# Fitting an antibody to the charged helices of a DUF305 protein

How do you grip a surface where positive and negative charges sit side by side? This helical site on a DUF305 domain-containing protein from Pseudomonadota mixes lysines and arginines with acidic residues, so a side chain that attracts one neighbour may repel the next.

Target sequence: MSLKLITAAVMLAATFTSPLVAQEMDHSKMGHGSMQTMAQPKGDNGPSSQAFAEANATMHEGMDITFTGNADIDFVRGMIAHHRGAIDMAKIELEYGKDENLRKLAEGIISAQEAEIKTMKDWLARNGG

Starting antibody Fv: VH: EVQLVQSGAEVKKPGASVKVSCKASGYTVTNSYPYWVRQAPGQGLEWIGEINLANGLTNFNEKFKSRATLTVDTSTSTAYLELSSLRSEDTAVYYCARSWPEFYWGQGTLVTVSS VL: DIQMTQSPSSLSASVGDRVTITCKASQNIDSDLAWFQQKPGKAPKGLIYSASILQSGVPSRFSGSGSGTDFTLTISSLQPEDFATYYCQQYDDYPWTFGQGTKVEIK

Computed backbone of the complex, before any changes:
């Protein structure tokens, strides 16, 4: 099944590089040096745009783990943070979004990725996480 | 609809063992973990441990690890808690619970330990 | 172990009141928090998971918020059937732990 391989590669590429985040960041700003500065959305500045910018910043911070050199541990720790970000975005869709099909997709994302986070946390508990 | 039905109340003497069952119905459970919680009279909730349905592996509250055994019979969708070397302070209502991602609880099983 | 501290331990309220219960974790638990309702002699009932997601069949007057260490359960307009003890539970790190409970009584 090529979809699982494509999904894993896309997720890995999304975790290492985000062209939208890089393209939307103002290169002249010093925002990276302060944990006190809220992420500012590019373009619209309404409540949903602020929520998405916050969710993205939180995910990237959580994915910035100290690597152990054990690929299984590093994968699980990073992927838990990644899944949390996906759940956060899905919650924002449920709060602000109006399209019935996307809202259904968001519900499915939350359910599936909560279950995967549970599985990954169980693995960590057994294997030194 | 999810239902967790537990075995009936037990009265035991100190030093004995008890085995409580918890049968699930009305829900196809994948990647869920049956877990057990107890509540002593008038007290709060205390997590005992959980078992992974897929592989039978467990995680325990260290307080119970030496005395508790969690098993599952997948053919009957039934989880079991066995607690050995009972003491009077083990008197409590024992609950089974499951989550995916919603949390569902059995009705509770009163275990009374007295001489 | 992660300690969960609920406040208040008890409160008295009237039907129609807005009730707020807090739960504080001793370390970051992200959003891995559930809320339960328990009536005397009954099993706990799931209300909220993932800090803010309402379980199926739970009335919309219940809501949850927070992440990290500080969490809140809110009942926007208390009903007669809401007088109960409420517990939070973290499921971020083993062992899973519960708050001490908050008893909501009729005034």

Every structure and outcome here reflects a computed view of the interface, and none comes from an experiment. Antibody residues are marked HC (heavy chain) or LC (light chain), unmarked residues are the target's, and numbering is sequential along each chain. Each design is compared with its parent, the best design so far.

## HC N31H+Y33M

Q: What does HC N31H+Y33M do in CDR-H1?

A: The design ranks far lower and has no reliable pose. HC N31 has no steady contact to lose, but HC Y33 lies against K118 and D122 and hydrogen-bonds to the latter. Losing its ring and hydroxyl is the likelier cause, though the mutations are not separated.

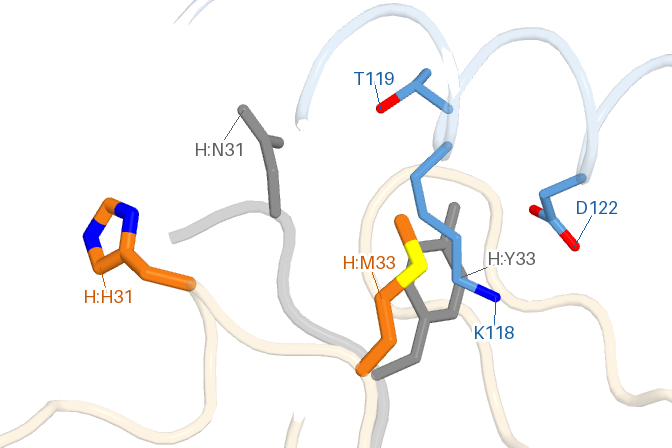
HC N31H+Y33M overlaid on the parent's pose near K118, T119 and D122, with old side chains gray, new ones orange and target residues blue. Dashes in these pictures mark polar contacts in a single prediction; the text goes by what most predictions agree on, which may be fewer bonds.

## HC P101A + LC S31I

Q: How does HC P101A + LC S31I fare?

A: It is a far poorer predicted binder. In the parent, HC P101 rests on S111 while LC S31 grazes R84 and K91. Alanine may loosen CDR-H3, or isoleucine may crowd polar neighbours, but the new pose is too uncertain to tell.

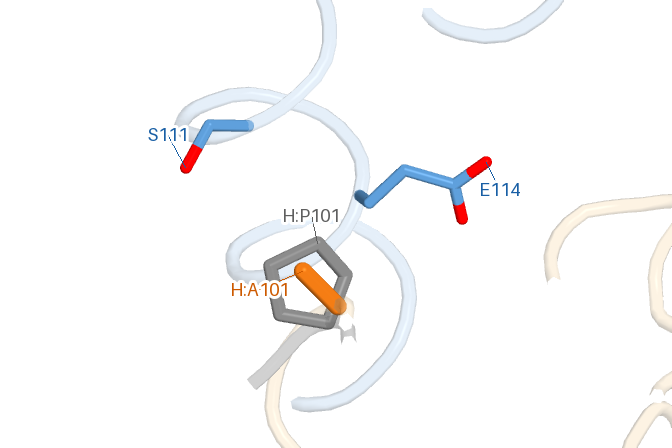
HC P101A overlaid on the parent's pose near S111 and E114.

## HC N55D+L57D

Q: What happens when HC N55D+L57D adds two acids to CDR-H2?

A: The design ranks lower, with its placement uncertain. HC N55 has no regular partner, whereas HC L57 leans on R126. Aspartate could pair with arginine in principle, but may be a poor substitute for leucine's nonpolar surface.

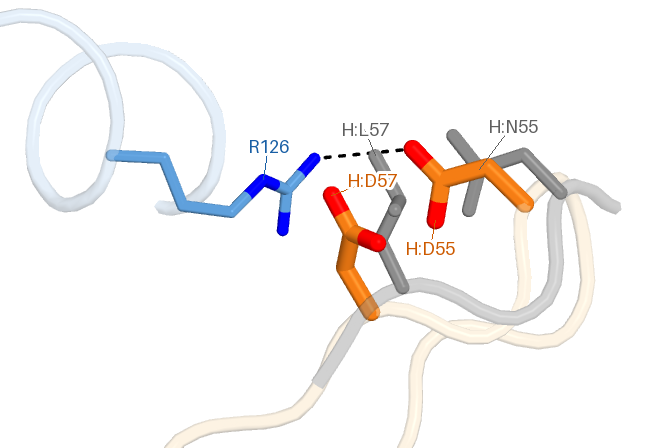
HC N55D+L57D beside R126.

## HC N52E

Q: And a single acid in that loop, HC N52E?

A: This is predicted to bind worse. HC N52 just brushes D122, so glutamate may introduce repulsion, although no dependable pose shows it.

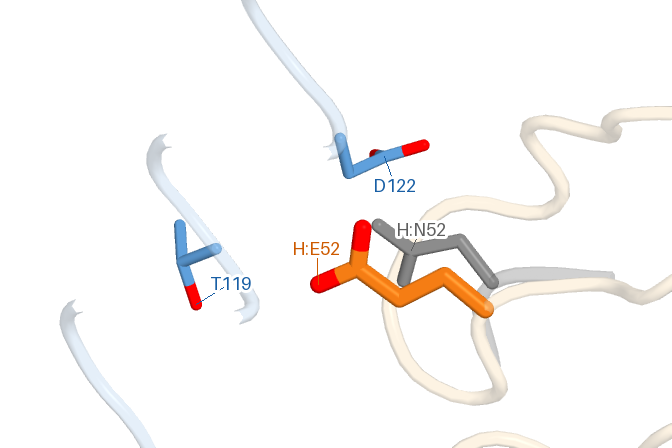
HC N52E overlaid on the parent's pose near T119 and D122.

## HC Y33H

Q: How does a smaller ring perform in HC Y33H?

A: It ranks far lower, without a trustworthy pose. Histidine probably cannot reproduce tyrosine's packing on K118 and its hydrogen bond to D122. Here, replacing HC Y33 alone is enough to do the damage.

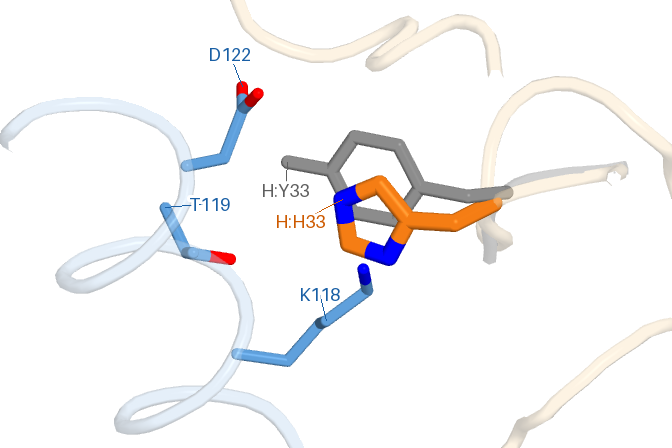
HC Y33H overlaid on the parent's pose near K118, T119 and D122.

## LC Y91L+D92P

Q: What does LC Y91L+D92P do in CDR-L3?

A: The pair is predicted to destabilize the complex, and the pose is unresolved. LC Y91 only skims E114 and K121 in the parent, but LC D92 holds K121 through a salt bridge and a backbone hydrogen bond. Proline removes the charge and may distort the loop; leucine could also contribute.

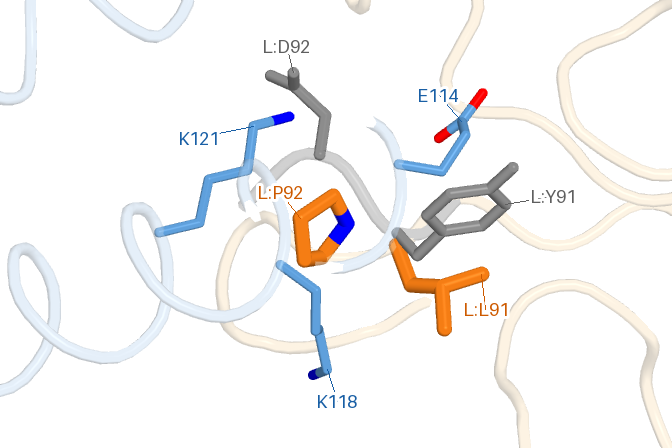
LC Y91L+D92P overlaid on the parent's pose near E114, K118 and K121.

## LC S50Y

Q: What follows from LC S50Y in CDR-L2?

A: The design is far inferior by the score and cannot be placed reliably. The small serine hydrogen-bonds to both K91 and E114. Tyrosine keeps a hydroxyl, but its ring probably needs more room than this spot offers.

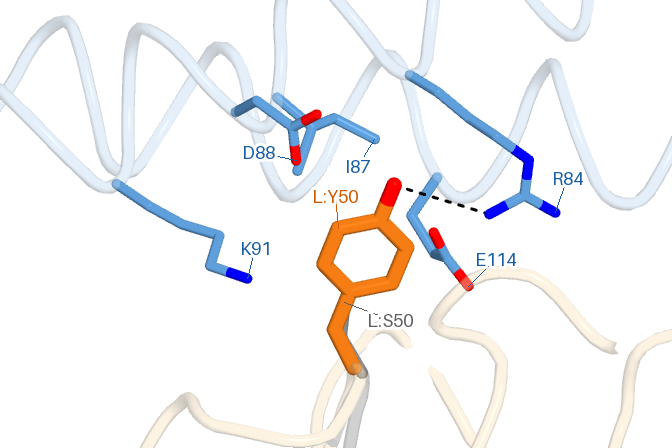
LC S50Y among R84, I87, D88, K91 and E114.

## LC D30Y+S31T

Q: How does LC D30Y+S31T fare in CDR-L1?

A: It ranks higher and becomes the parent. Glancing contacts turn into definite ones: LC Y30 lies against R84, and LC T31 hydrogen-bonds to K91. Nearby, LC D92 gains a salt bridge with R84, and LC Y91 a backbone hydrogen bond to K121. An aromatic face suits arginine's flat, charged end, though either mutation could be responsible.

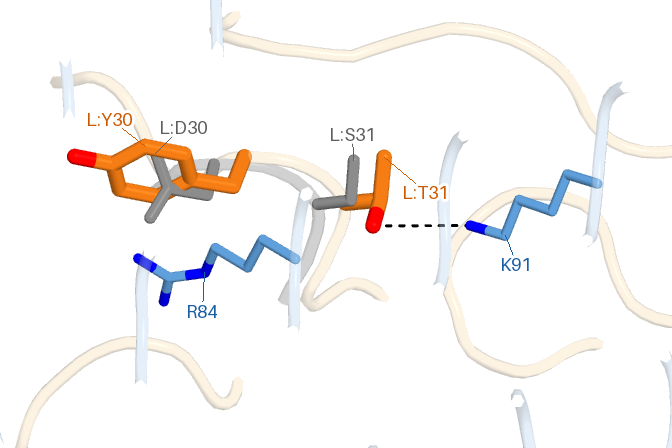
LC D30Y+S31T beside R84 and K91.

## HC N52E + LC Y94D

Q: What about an acid on each chain, HC N52E + LC Y94D?

A: The result is a better predicted binder, and both mutations carry forward. LC D94 forms a salt bridge with K118, replacing tyrosine's hydrogen bond there and its packing on A125. HC E52 trades a hydrogen bond to D122 for a salt bridge with R126, and HC W100 gains contacts with S111 and E114.

These gains apparently outweigh placing both acids near D122 and losing other contacts, including the LC D32 bridge to K121. HC N52E alone ranks lower on the earlier parent, so either LC Y94D supplies the benefit or context changes the glutamate's effect.

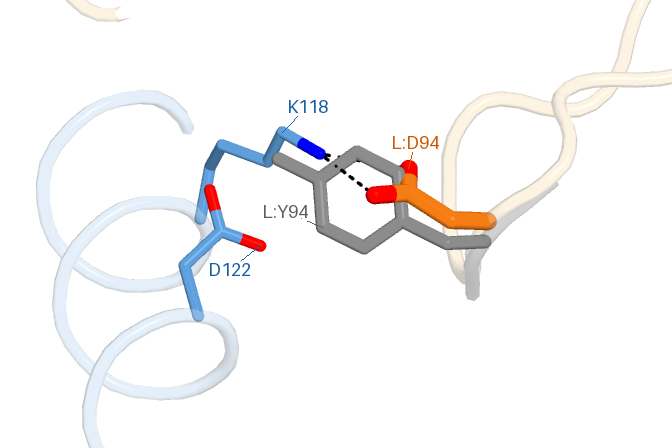
LC Y94D near K118 and D122, with the old binder overlaid on the new pose.

## HC E52T+W100Q

Q: Where does HC E52T+W100Q land?

A: It ranks far lower, with no convincing pose. Threonine removes the charge that pairs with R126. Glutamine replaces a CDR-H3 tryptophan that spans S111, E114, A115 and K118 and hydrogen-bonds to E114. That broad ring is plausibly the greater loss.

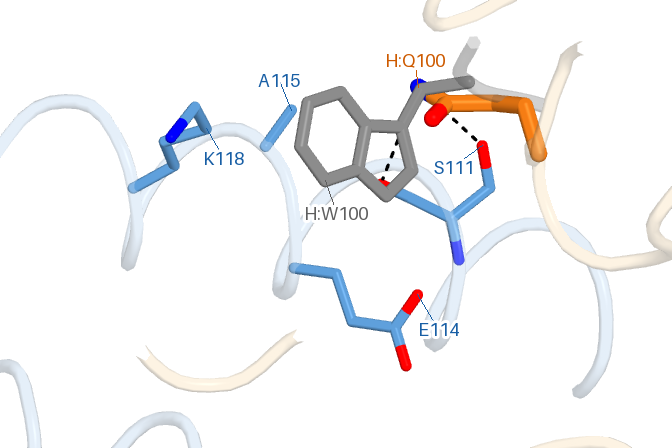
HC W100Q beside S111, E114, A115 and K118.

## LC D32T

Q: What does removing a charge with LC D32T do?

A: It is predicted to stabilize the complex, giving a new parent. The aspartate bridges to R84 but sits near the negative E114, which threonine merely grazes. Relieving that repulsion seems worth a salt bridge. LC D93 also gains a bridge to K121, and HC Y33 shifts its hydrogen bond from D122 to T119.

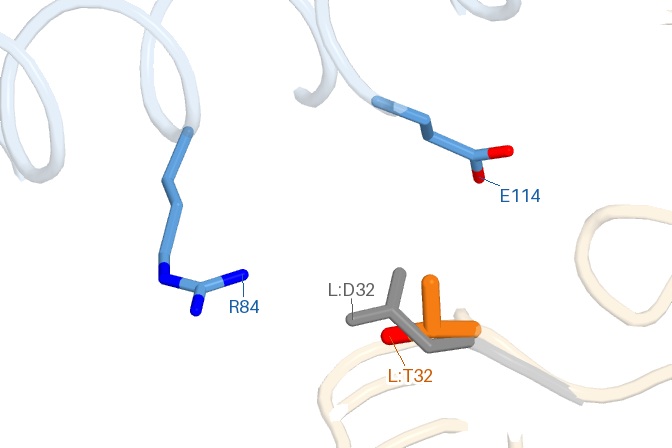
LC D32T beside R84 and E114.

## HC N55D + LC S52Y

Q: How does HC N55D + LC S52Y compare?

A: It is predicted to bind far worse. HC position 55 loses its faint touch on R126. LC Y52 presses on K91, which serine only brushes, but LC S50 loses a hydrogen bond to K91, LC I53 leaves L94, and HC W100 loses its hydrogen bond to E114. The new ring may push its neighbours out of place.

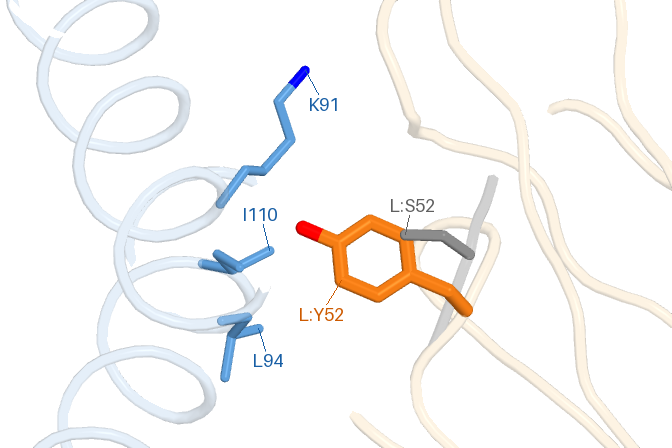
LC S52Y near K91, L94 and I110.

## HC E50Y+W100Y

Q: What do two tyrosines, HC E50Y+W100Y, bring?

A: They make a far poorer predicted binder. HC Y50 hydrogen-bonds to K118 and D122 but gives up glutamate's salt bridge with K118, and HC N59 loses its bond to D122. HC Y100 keeps much of tryptophan's packing, yet lacks the S111 contact and the E114 hydrogen bond. Either mutation could explain the drop.

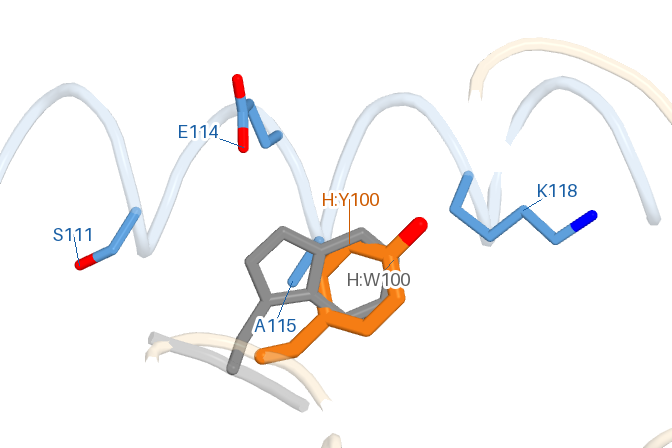
HC W100Y beside S111, E114, A115 and K118.

## LC Y30D

Q: What happens when LC Y30D restores the starting residue?

A: The design ranks lower. Aspartate still lies against R84 and even adds a salt bridge, while LC D93 loses its bridge to K121. This isolates a preference for tyrosine in this parent, perhaps because an exposed ion pair gains little over contact with water.

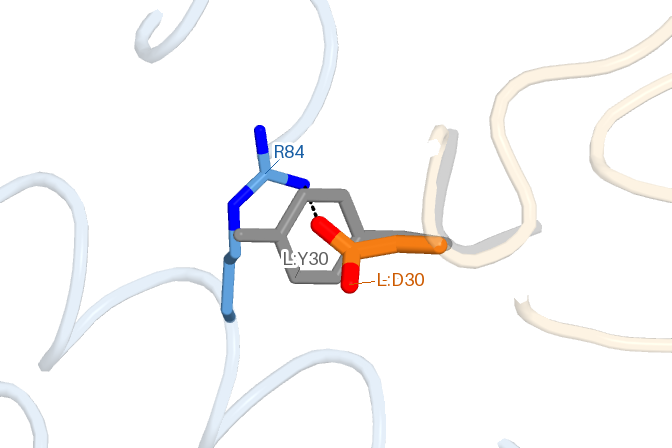
LC Y30D beside R84.

## LC S50A+D92E

Q: What is the effect of LC S50A+D92E?

A: The ranking is essentially unchanged, and the parent stays. Alanine loses serine's side-chain bonds to K91 and E114 but keeps the backbone bond to K91. Glutamate preserves the bridges to R84 and K121. Small size may matter more than the hydroxyl at LC position 50, unless the two mutations offset each other.

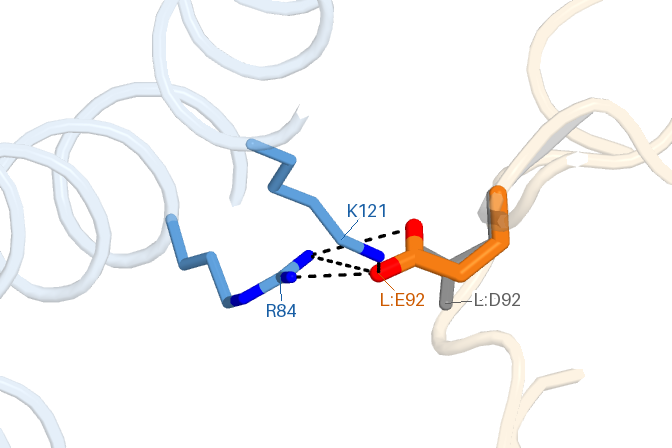
LC D92E near R84 and K121, with the old binder overlaid on the new pose.

## LC Y91I

Q: How does a branched side chain perform in LC Y91I?

A: By the score, it is far inferior. In this parent, tyrosine both rests on E114 and hydrogen-bonds to it. Isoleucine makes no lasting contact, probably because it lacks the reach and the hydroxyl. HC W100 also loses S111, and LC D93 its bridge to K121.

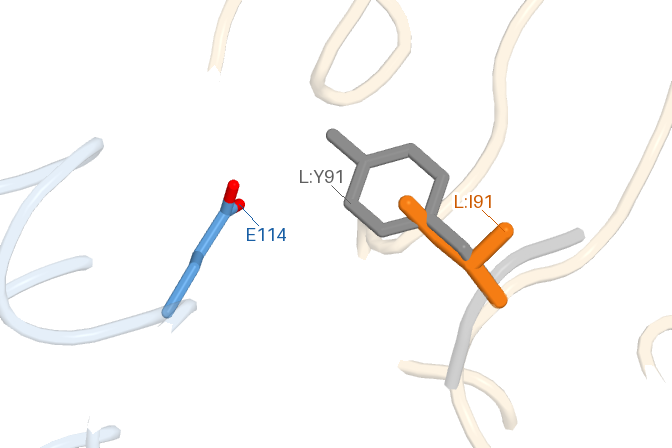
LC Y91I beside E114.

## HC N52E + LC D30Y+S31T+D32T+Y94D

The best design overall carries these five mutations. It ranks far higher than the start, and its interface is predicted with confidence.

Final sequence: VH: EVQLVQSGAEVKKPGASVKVSCKASGYTVTNSYPYWVRQAPGQGLEWIGEIELANGLTNFNEKFKSRATLTVDTSTSTAYLELSSLRSEDTAVYYCARSWPEFYWGQGTLVTVSS VL: DIQMTQSPSSLSASVGDRVTITCKASQNIYTTLAWFQQKPGKAPKGLIYSASILQSGVPSRFSGSGSGTDFTLTISSLQPEDFATYYCQQYDDDPWTFGQGTKVEIK

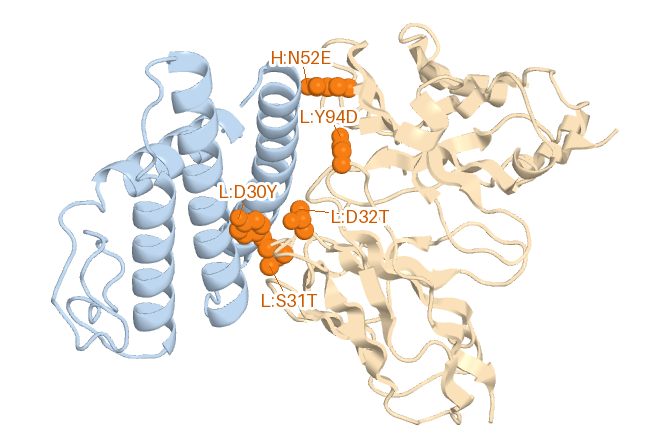
The final complex, with the target pale blue, the binder pale orange and the mutated side chains as orange spheres.

## What this target wants

The predictions favor aromatic side chains against the target's long charged residues: HC Y33 on K118, LC Y30 on R84, LC Y91 on E114, and HC W100 across S111, E114, A115 and K118. LC I53 and HC L57 add nonpolar packing.

They also favor acids that reach basic partners: HC E50 and LC D94 for K118, LC D93 for K121, and aspartate or glutamate at LC position 92 for R84 and K121. The value of HC E52, which ends up hydrogen-bonded to T119, is less clear.

Near E114, the predicted preference is for neutral threonine at LC position 32 and a small residue at LC position 50. Avoid shrinking the key aromatics, be wary of extra bulk in CDR-L2, and weigh each new salt bridge against the contacts it displaces.